# Replacements in a nanobody against a Stappiaceae transcriptional regulator

The target, a transcriptional regulator from Stappiaceae or possibly one domain of it: MESESQLGLATVLSVCNGPSSLSRKLGGHPTPQAISQWNRVPAERVPEISNVTGVPRHVIRPDLYQVPSLAREQSSSSPQTSKNVGVDP

The starting binder, a 126-residue nanobody: DVQLVESGGGLVQAGGSLRVSCAASGRTSNIYTMGWFRQAPGKEREFVAAILLIVNLTYYADSVKGRFTISRDSAKNTVYLQMNSLKPEDTAVYYCAASKSPNIERFFLGEVVDYWGQGTQVTVSS

A model of the two together, with the target as the first chain:
Amino acid sequence: MESESQLGLATVLSVCNGPSSLSRKLGGHPTPQAISQWNRVPAERVPEISNVTGVPRHVIRPDLYQVPSLAREQSSSSPQTSKNVGVDP
Amino acid sequence: DVQLVESGGGLVQAGGSLRVSCAASGRTSNIYTMGWFRQAPGKEREFVAAILLIVNLTYYADSVKGRFTISRDSAKNTVYLQMNSLKPEDTAVYYCAASKSPNIERFFLGEVVDYWGQGTQVTVSS
């Protein structure tokens, strides 16, 4: 769970090309320095970061978000999805 | 400039298995999502399976869940679709797809697909 959230943060930073770019996409707050201190994306930041980066919420914080119900024709059954259990209809 | 080359299609009896492959070449460093779509004659292309490459998360259409497995070999930039318990309804041209976006929800709809393969025919006889 912790390592998965670390991978979520790493994915966000990869897509954005680093903390400075992410900070700019978020309007300058939090600062790049604050983002650099994260070991995972803070829960309250996940929706906005998902929106500006395209990274799914369940990738950013798999401990907080399940595979979205908007993927209604999709639920994961692969070994990688044991931590991302889909409970969609 | 990414090129996707599918292989491994063919004819198989119902209940059988087949593995299709998609090799990606070119400037692949910005590819975050790869997957498979299929199109049967007279039908719209539909999502089959996808993998988010950096986190190795996999996603499946309900119609193939439990029967198909997507996997990757990062050393070869190759994605595989293992298809088991095949049904005549699985008969289609299977297309490899790749995206520079991690947005899997739009990928399911084909909206952020940047590259398509040529397709490989899979035919399941009854």
């Amino acid at each position: 769970m912790e390592s998965e959230s670390q991978l979520g943060l790493a994915t966000v930073l990869s897509v954005c090309n680093g903390p400075s770019s992410l900070s700019r996409k978020l309007g300058g707050h939090p600062t790049p320095q604050a983002i650099s201190q994260w070991n995972r994306v803070p829960a309250e930041r996940v929706p906005e970061i998902s929106n500006v980066t395209g990274v799914p919420r369940h990738v950013i914080r798999p401990d907080l978000y399940q595979v979205p119900s908007l993927a209604r024709e999709q639920s994961s059954s692969s070994p990688q999805t044991s931590k991302n259990v889909g409970v969609d209809p | 400039d990414v090129q996707l080359v599918e292989s491994g299609g063919g004819l198989v009896q119902a209940g059988g298995s087949l593995r299709v492959s998609c090799a990606a070449s070119g400037r692949t460093s910005n590819i975050y999502t790869m997957g498979w779509f299929r199109q049967a004659p007279g039908k719209e292309r539909e999502f089959v399976a996808a993998i988010l490459l950096i986190v190795n998360l996999t996603y499946y259409a309900d119609s193939v869940k439990g029967r198909f497995t997507i996997s990757r070999d990062s050393a070869k930039n190759t994605v595989y679709l293992q298809m088991n318990s095949l049904k005549p309804e699985d008969t289609a041209v299977y297309y490899c797809a790749a995206s520079k976006s991690p947005n899997i929800e739009r990928f399911f709809l084909g909206e952020v697909v940047d590259y398509w393969g040529q397709g490989t025919q899979v035919t399941v006889s009854s």

The target site includes helical residues from Glu4 to Val15, helical His58 and Val59, and loop residues at Gly54 to Pro56, Pro62, and between Val67 and Arg72. Numbering is sequential along each chain, not by an antibody scheme.

All structures and binding outcomes here are computed predictions, with no assay behind them. Each round alters the working design, the best binder so far, which changes only when a variant is predicted to beat it.

## Round 1: Y32H

Binder Tyr32, in CDR1, has no known contacts, because the starting design cannot be placed reliably on the target. The Y32H variant's affinity is estimated to be close to that of the working design. Its placement is equally uncertain, so the smaller ring alone seems insufficient.

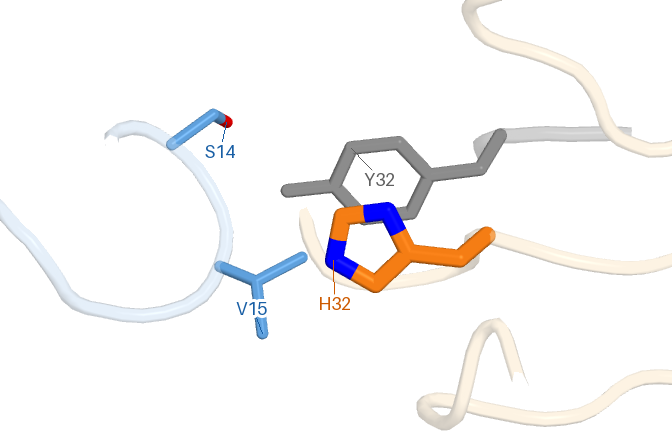
Y32H with target Ser14 and Val15, showing the old side chain in gray, the new in orange and the target in blue. The close-ups each come from a single predicted structure, whose polar contacts are dashed; the discussion ignores those that don't recur across predictions.

## Round 2: Y32H and L109Y

Y32H returns with L109Y in CDR3; neither old residue has an established partner. Adding the pair should make binding about the same, so it is not kept. His32 rests against target Val15, but Tyr109 finds no consistent contact.

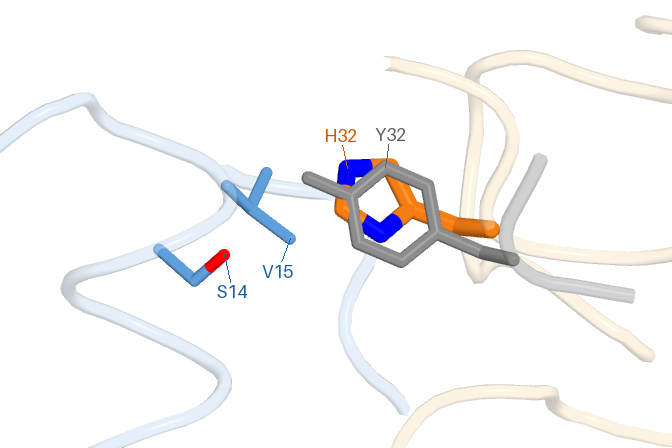
Y32H with target Ser14 and Val15.

## Round 3: Y32H, N103Q and F108Y

Y32H now accompanies replacements of CDR3 Asn103 and Phe108, whose contacts are also unknown. The trio is expected to improve binding greatly and becomes the working design.

His32 hydrogen-bonds to target Ser14 and lies against it and Val15. Gln103 meets target Gly54, and Tyr108 meets target Leu70. Since Y32H did little alone, at least one CDR3 change probably matters, but their shares cannot be separated.

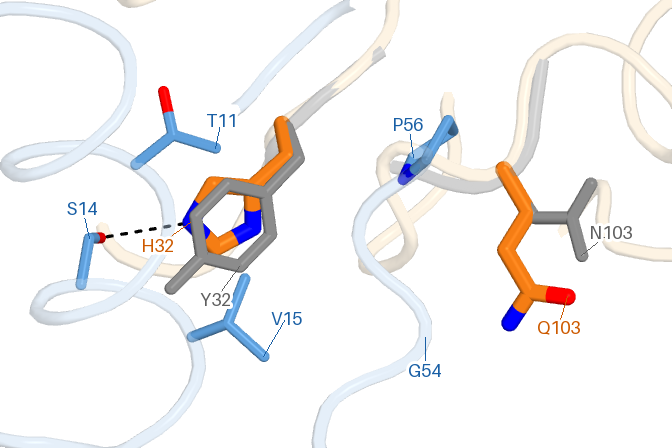
Y32H and N103Q with target Thr11, Ser14, Val15, Gly54 and Pro56, the old binder overlaid on the new pose.

## Round 4: V55I

Binder Val55, in CDR2, sits against target Leu7 and Val59. The V55I variant's affinity is estimated to be far lower than the working design's. No reliable pose remains. Isoleucine suits such nonpolar partners chemically, so its extra carbon may simply fit poorly among the present neighbors.

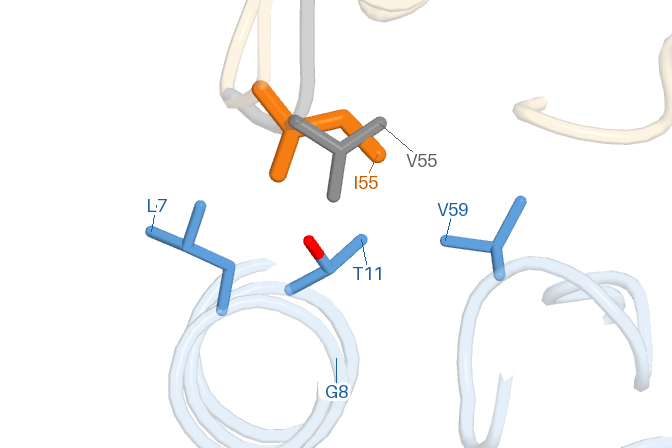
V55I with target Leu7, Gly8, Thr11 and Val59.

## Round 5: Y59N

Binder Tyr59, in CDR2, hydrogen-bonds to target His58 and lies against Val67 and Leu70. Introducing Y59N should make binding much weaker. The binder loses its defined position, probably because short, polar asparagine cannot both reach the histidine and cover the nonpolar pair.

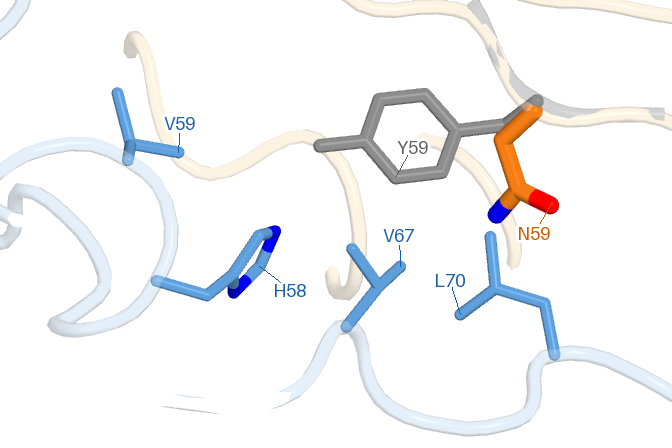
Y59N overlaid on the earlier pose, with target His58, Val59, Val67 and Leu70.

## Round 6: I54V

Binder Ile54, in CDR2, contacts Ala10 and Thr11 on the target's helix. I54V is expected to weaken binding sharply. Valine keeps Thr11 but loses Ala10, suggesting that isoleucine's additional carbon fills useful space.

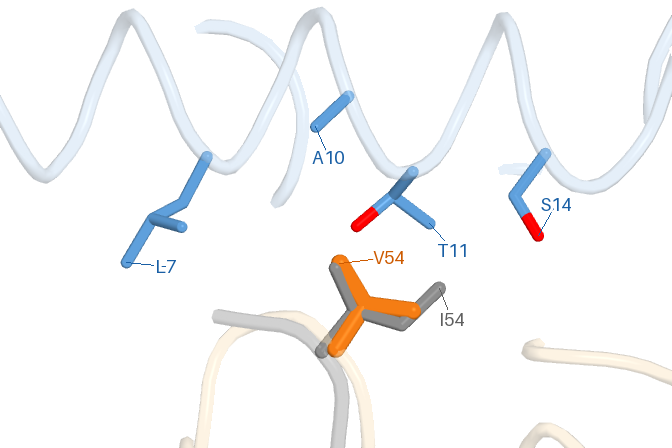
I54V with target Leu7, Ala10, Thr11 and Ser14.

## Round 7: L109Y

Binder Leu109 has no lasting contact with the target. The L109Y variant's affinity is estimated to be far higher than the working design's, and it is carried forward.

The pose shifts, and Tyr109 hydrogen-bonds to the backbone of target Leu70 and Arg72 while resting against Arg72. Leucine has no hydroxyl for such bonds. This replacement did little in round 2, so its benefit probably depends on Gln103, Tyr108 or both.

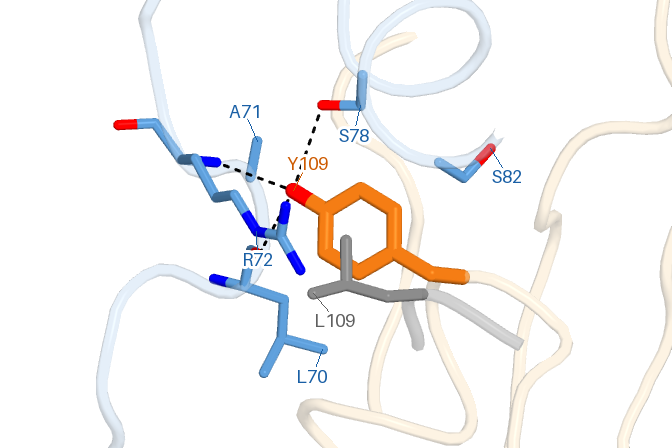
L109Y with target Leu70, Ala71, Arg72, Ser78 and Ser82.

## Round 8: E105L and R106L

In CDR3, Glu105 grazes target Pro56, Pro68 and Leu70, while Arg106 touches target Pro89. Adding E105L and R106L should make binding much weaker. The complex becomes uncertain. Removing both charges may disturb the loop, though either replacement could be responsible.

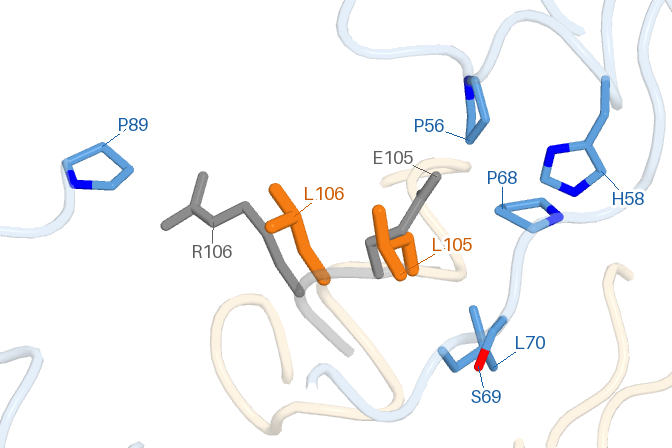
E105L and R106L overlaid on the earlier pose, with target Pro56, His58, Pro68, Ser69, Leu70 and Pro89.

## Round 9: Y108L and Y109I

Binder Tyr108 covers target Leu70 and Ala71, and Tyr109 bonds to the backbone of target Leu70 and Arg72. Y108L with Y109I is expected to weaken binding greatly. In a shifted pose, Leu108 keeps only Leu70 and Ile109 has no consistent partner. The lost ring surface and hydrogen bonds probably both count.

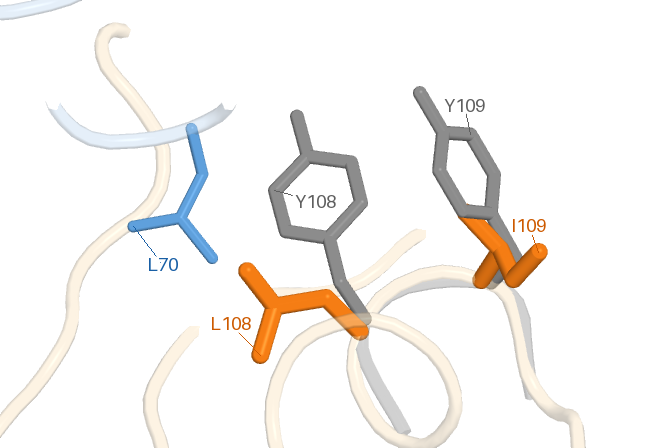
Y108L and Y109I with target Leu70, the old binder overlaid on the new pose.

## Round 10: I104F

Binder Ile104, in CDR3, leans on target Leu70. The I104F variant's affinity is estimated to be far lower than the working design's. Phenylalanine still reaches Leu70, but the pose moves, perhaps because the bulkier ring needs more room.

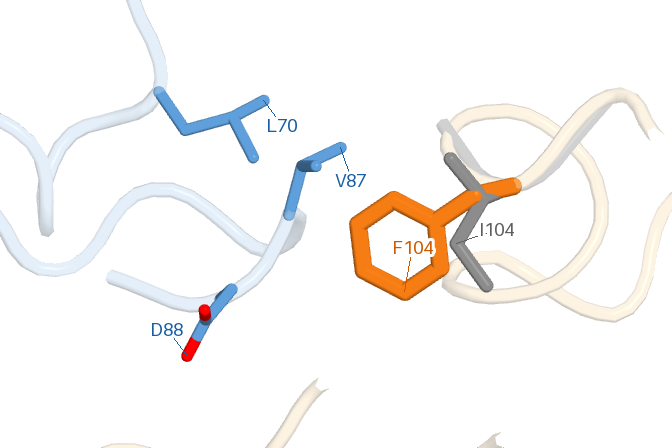
I104F with target Leu70, Val87 and Asp88, the old binder overlaid on the new pose.

## Round 11: L52E, Y59S and P102I

Binder Leu52 touches target Val59, and Tyr59 spans target His58, Val67 and Leu70. Binder Pro102 nestles against target Thr11, Val15, Val55 and Pro56. Adding L52E, Y59S and P102I should make binding much weaker.

No dependable pose emerges. A charge beside valine, a missing aromatic ring and a loop freed from proline's constraint are all plausible causes.

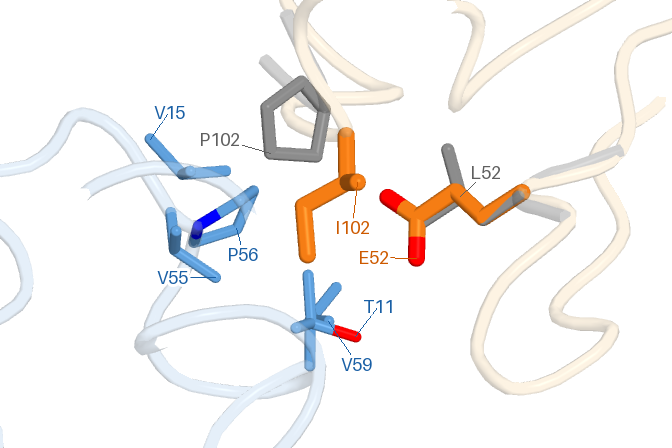
L52E and P102I overlaid on the earlier pose, with target Thr11, Val15, Val55, Pro56 and Val59.

## Round 12: L52F

Binder Leu52, the CDR2 residue against target Val59, now changes alone. L52F is expected to weaken binding severely. The binder no longer settles in one place. Phenylalanine is also nonpolar, so size or shape is the likely problem.

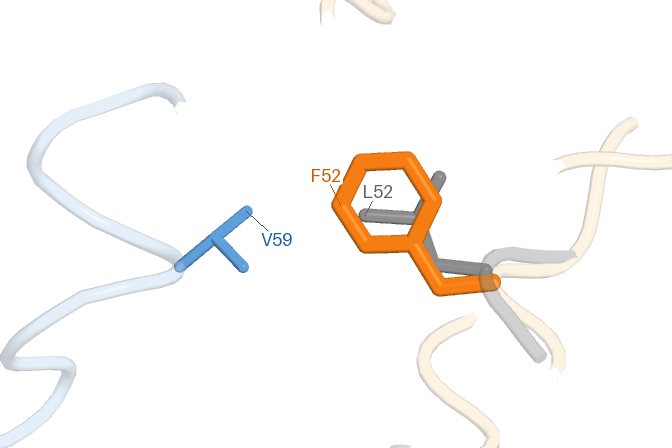
L52F overlaid on the earlier pose, with target Val59.

## Round 13: E111N

Binder Glu111, in CDR3, only brushes target Arg72. The E111N variant's affinity is estimated to be far lower than the working design's. Asparagine makes no stable contact. So slight a contact hardly explains the drop, although opposite charges can attract without close packing.

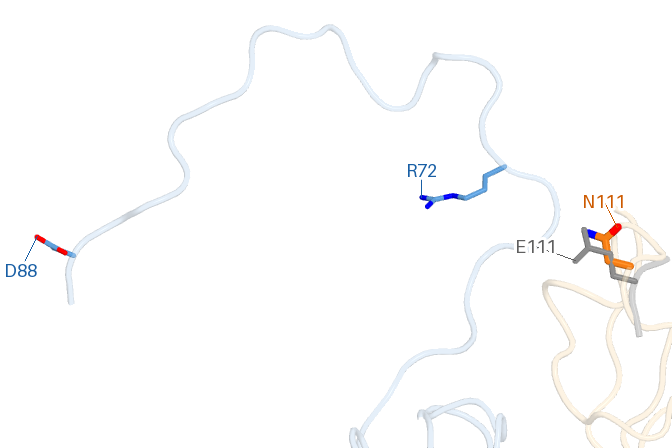
E111N with target Arg72 and Asp88.

## Round 14: V55I and L57I

In CDR2, Val55 contacts target Leu7 and Val59, and Leu57 also contacts Val59. Adding V55I and L57I should make binding tighter, and this variant becomes the working design.

The pose shifts, but both isoleucines keep the same partners, so the contacts do not explain the gain. V55I was predicted to hurt in round 4. Either L57I or the since-acquired Tyr109 may help accommodate it, and L57I is not tested alone.

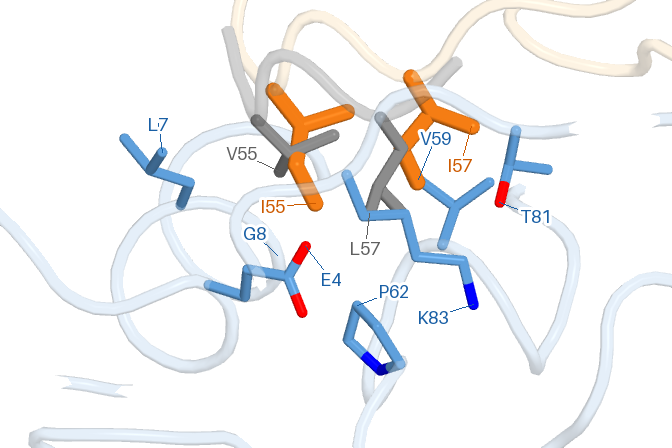
V55I and L57I with target Glu4, Leu7, Gly8, Val59, Pro62, Thr81 and Lys83.

## Round 15: Y59S and E105Y

Binder Tyr59 still bonds to target His58 and covers Val67 and Leu70, while Glu105 rests on target Pro68. Y59S with E105Y is expected to weaken binding greatly. Placement becomes unreliable. Losing Tyr59 is a likely cause, given round 5, but E105Y may contribute.

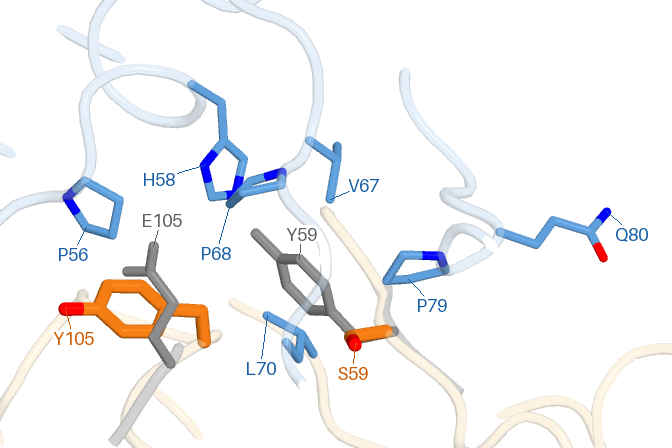
Y59S and E105Y overlaid on the earlier pose, with target Pro56, His58, Val67, Pro68 and Leu70.

## Round 16: Y59L and Q103N

Y59L replaces the tyrosine bonded to target His58, and Q103N shortens the glutamine against target Gly54. This variant's affinity is estimated to be far lower than the working design's. It has no well-defined pose. Leucine cannot supply the hydrogen bond, though the return to Asn103 could also be responsible.

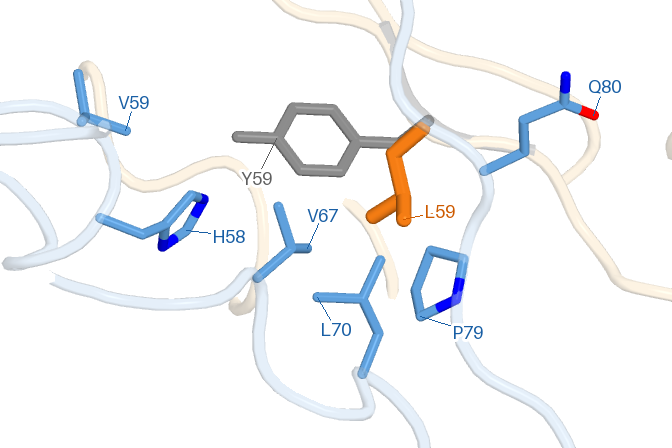
Y59L overlaid on the earlier pose, with target His58, Val59, Val67 and Leu70.

## Round 17: Q103T

Binder Gln103 lies against target Gly54. Introducing Q103T should make binding much weaker. The complex cannot be modelled with confidence. Short, branched threonine may lack glutamine's reach or alter the loop's shape.

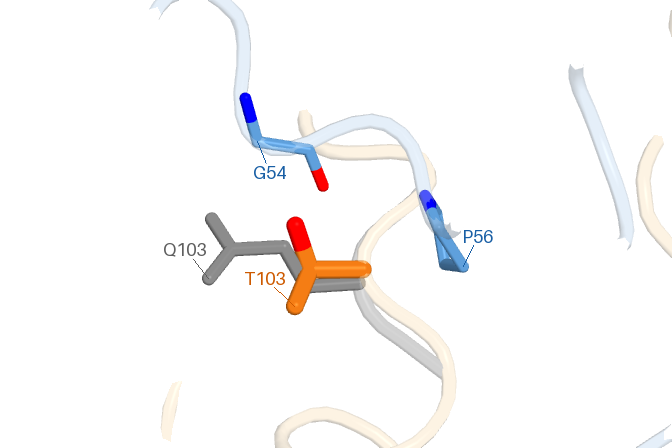
Q103T overlaid on the earlier pose, with target Gly54 and Pro56.

## Round 18: H32Y, Y108F and Y109L

These replacements restore starting residues. Binder His32 bonds to target Ser14, Tyr108 covers target Leu70 and Ala71, and Tyr109 bonds to the backbone of target Arg72. Together, the reversions are expected to weaken binding greatly. The pose dissolves. Round 7 points to the loss of Tyr109 as one cause, without clearing the others.

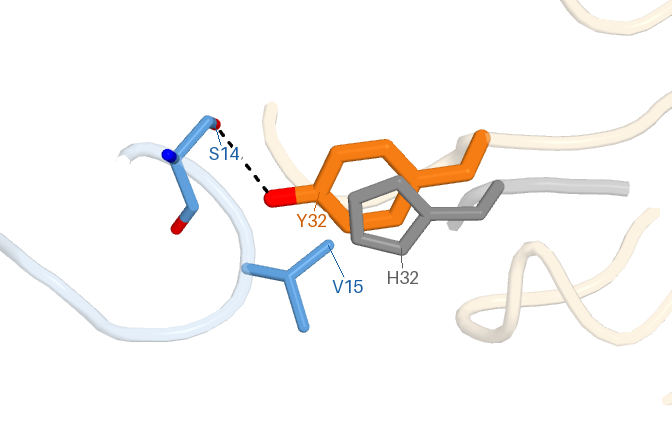
H32Y with target Ser14 and Val15.

## Round 19: Q103A

Binder Gln103, against target Gly54, is cut back to alanine. The Q103A variant's affinity is estimated to be far lower than the working design's.

Ala103 still touches Gly54 and forms a hydrogen bond between their backbones. As the pose shifts, binder Pro102 gains target Gly54 and Glu105 gains target Leu70, but His32 loses target Ser14 and Leu52 loses target Val59. Glutamine may hold the binder at a spacing that preserves those more distant contacts.

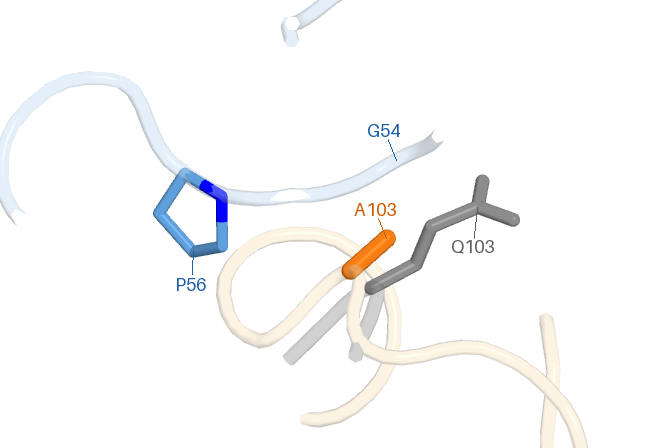
Q103A with target Gly54 and Pro56.

## What this target wants from a binder

The best design is that of round 14, carrying Y32H, V55I, L57I, N103Q, F108Y and L109Y. It is predicted to bind far better than the start, with a confidently modelled interface.

Its sequence: DVQLVESGGGLVQAGGSLRVSCAASGRTSNIHTMGWFRQAPGKEREFVAAILLIINITYYADSVKGRFTISRDSAKNTVYLQMNSLKPEDTAVYYCAASKSPQIERFYYGEVVDYWGQGTQVTVSS

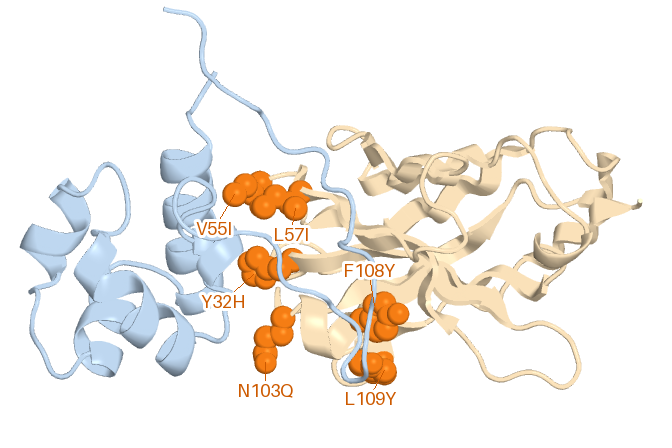
The final complex, with the target pale blue, the binder pale orange and side chains that differ from the start as orange spheres.

The predictions favor closely fitted aliphatic side chains in CDR2: Ile54 against target Ala10 and Thr11, and Leu52, Ile55 and Ile57 around target Val59, with Ile55 also reaching Leu7. Binder Tyr59 supplies both a hydrogen bond to target His58 and a ring over Val67 and Leu70. In CDR1, His32 pairs with target Ser14 and touches Val15.

In CDR3, they favor Pro102 against target Val15, Val55 and Pro56, full-length Gln103 at target Gly54, and Ile104 and Tyr108 on target Leu70. Binder Glu105 rests on target Pro68, although it is never varied alone. Target Arg72 is best met by Tyr109, bonding to its backbone, and an acidic Glu111, which forms a salt bridge with it in the final model.

The predictions argue against aromatic bulk at binder positions 52 and 104, shorter side chains at 54 and 103, giving up tyrosine at 59 or 109, and removing the charge at 111. They also favor judging replacements in context, since both L109Y and V55I fare differently as other residues change.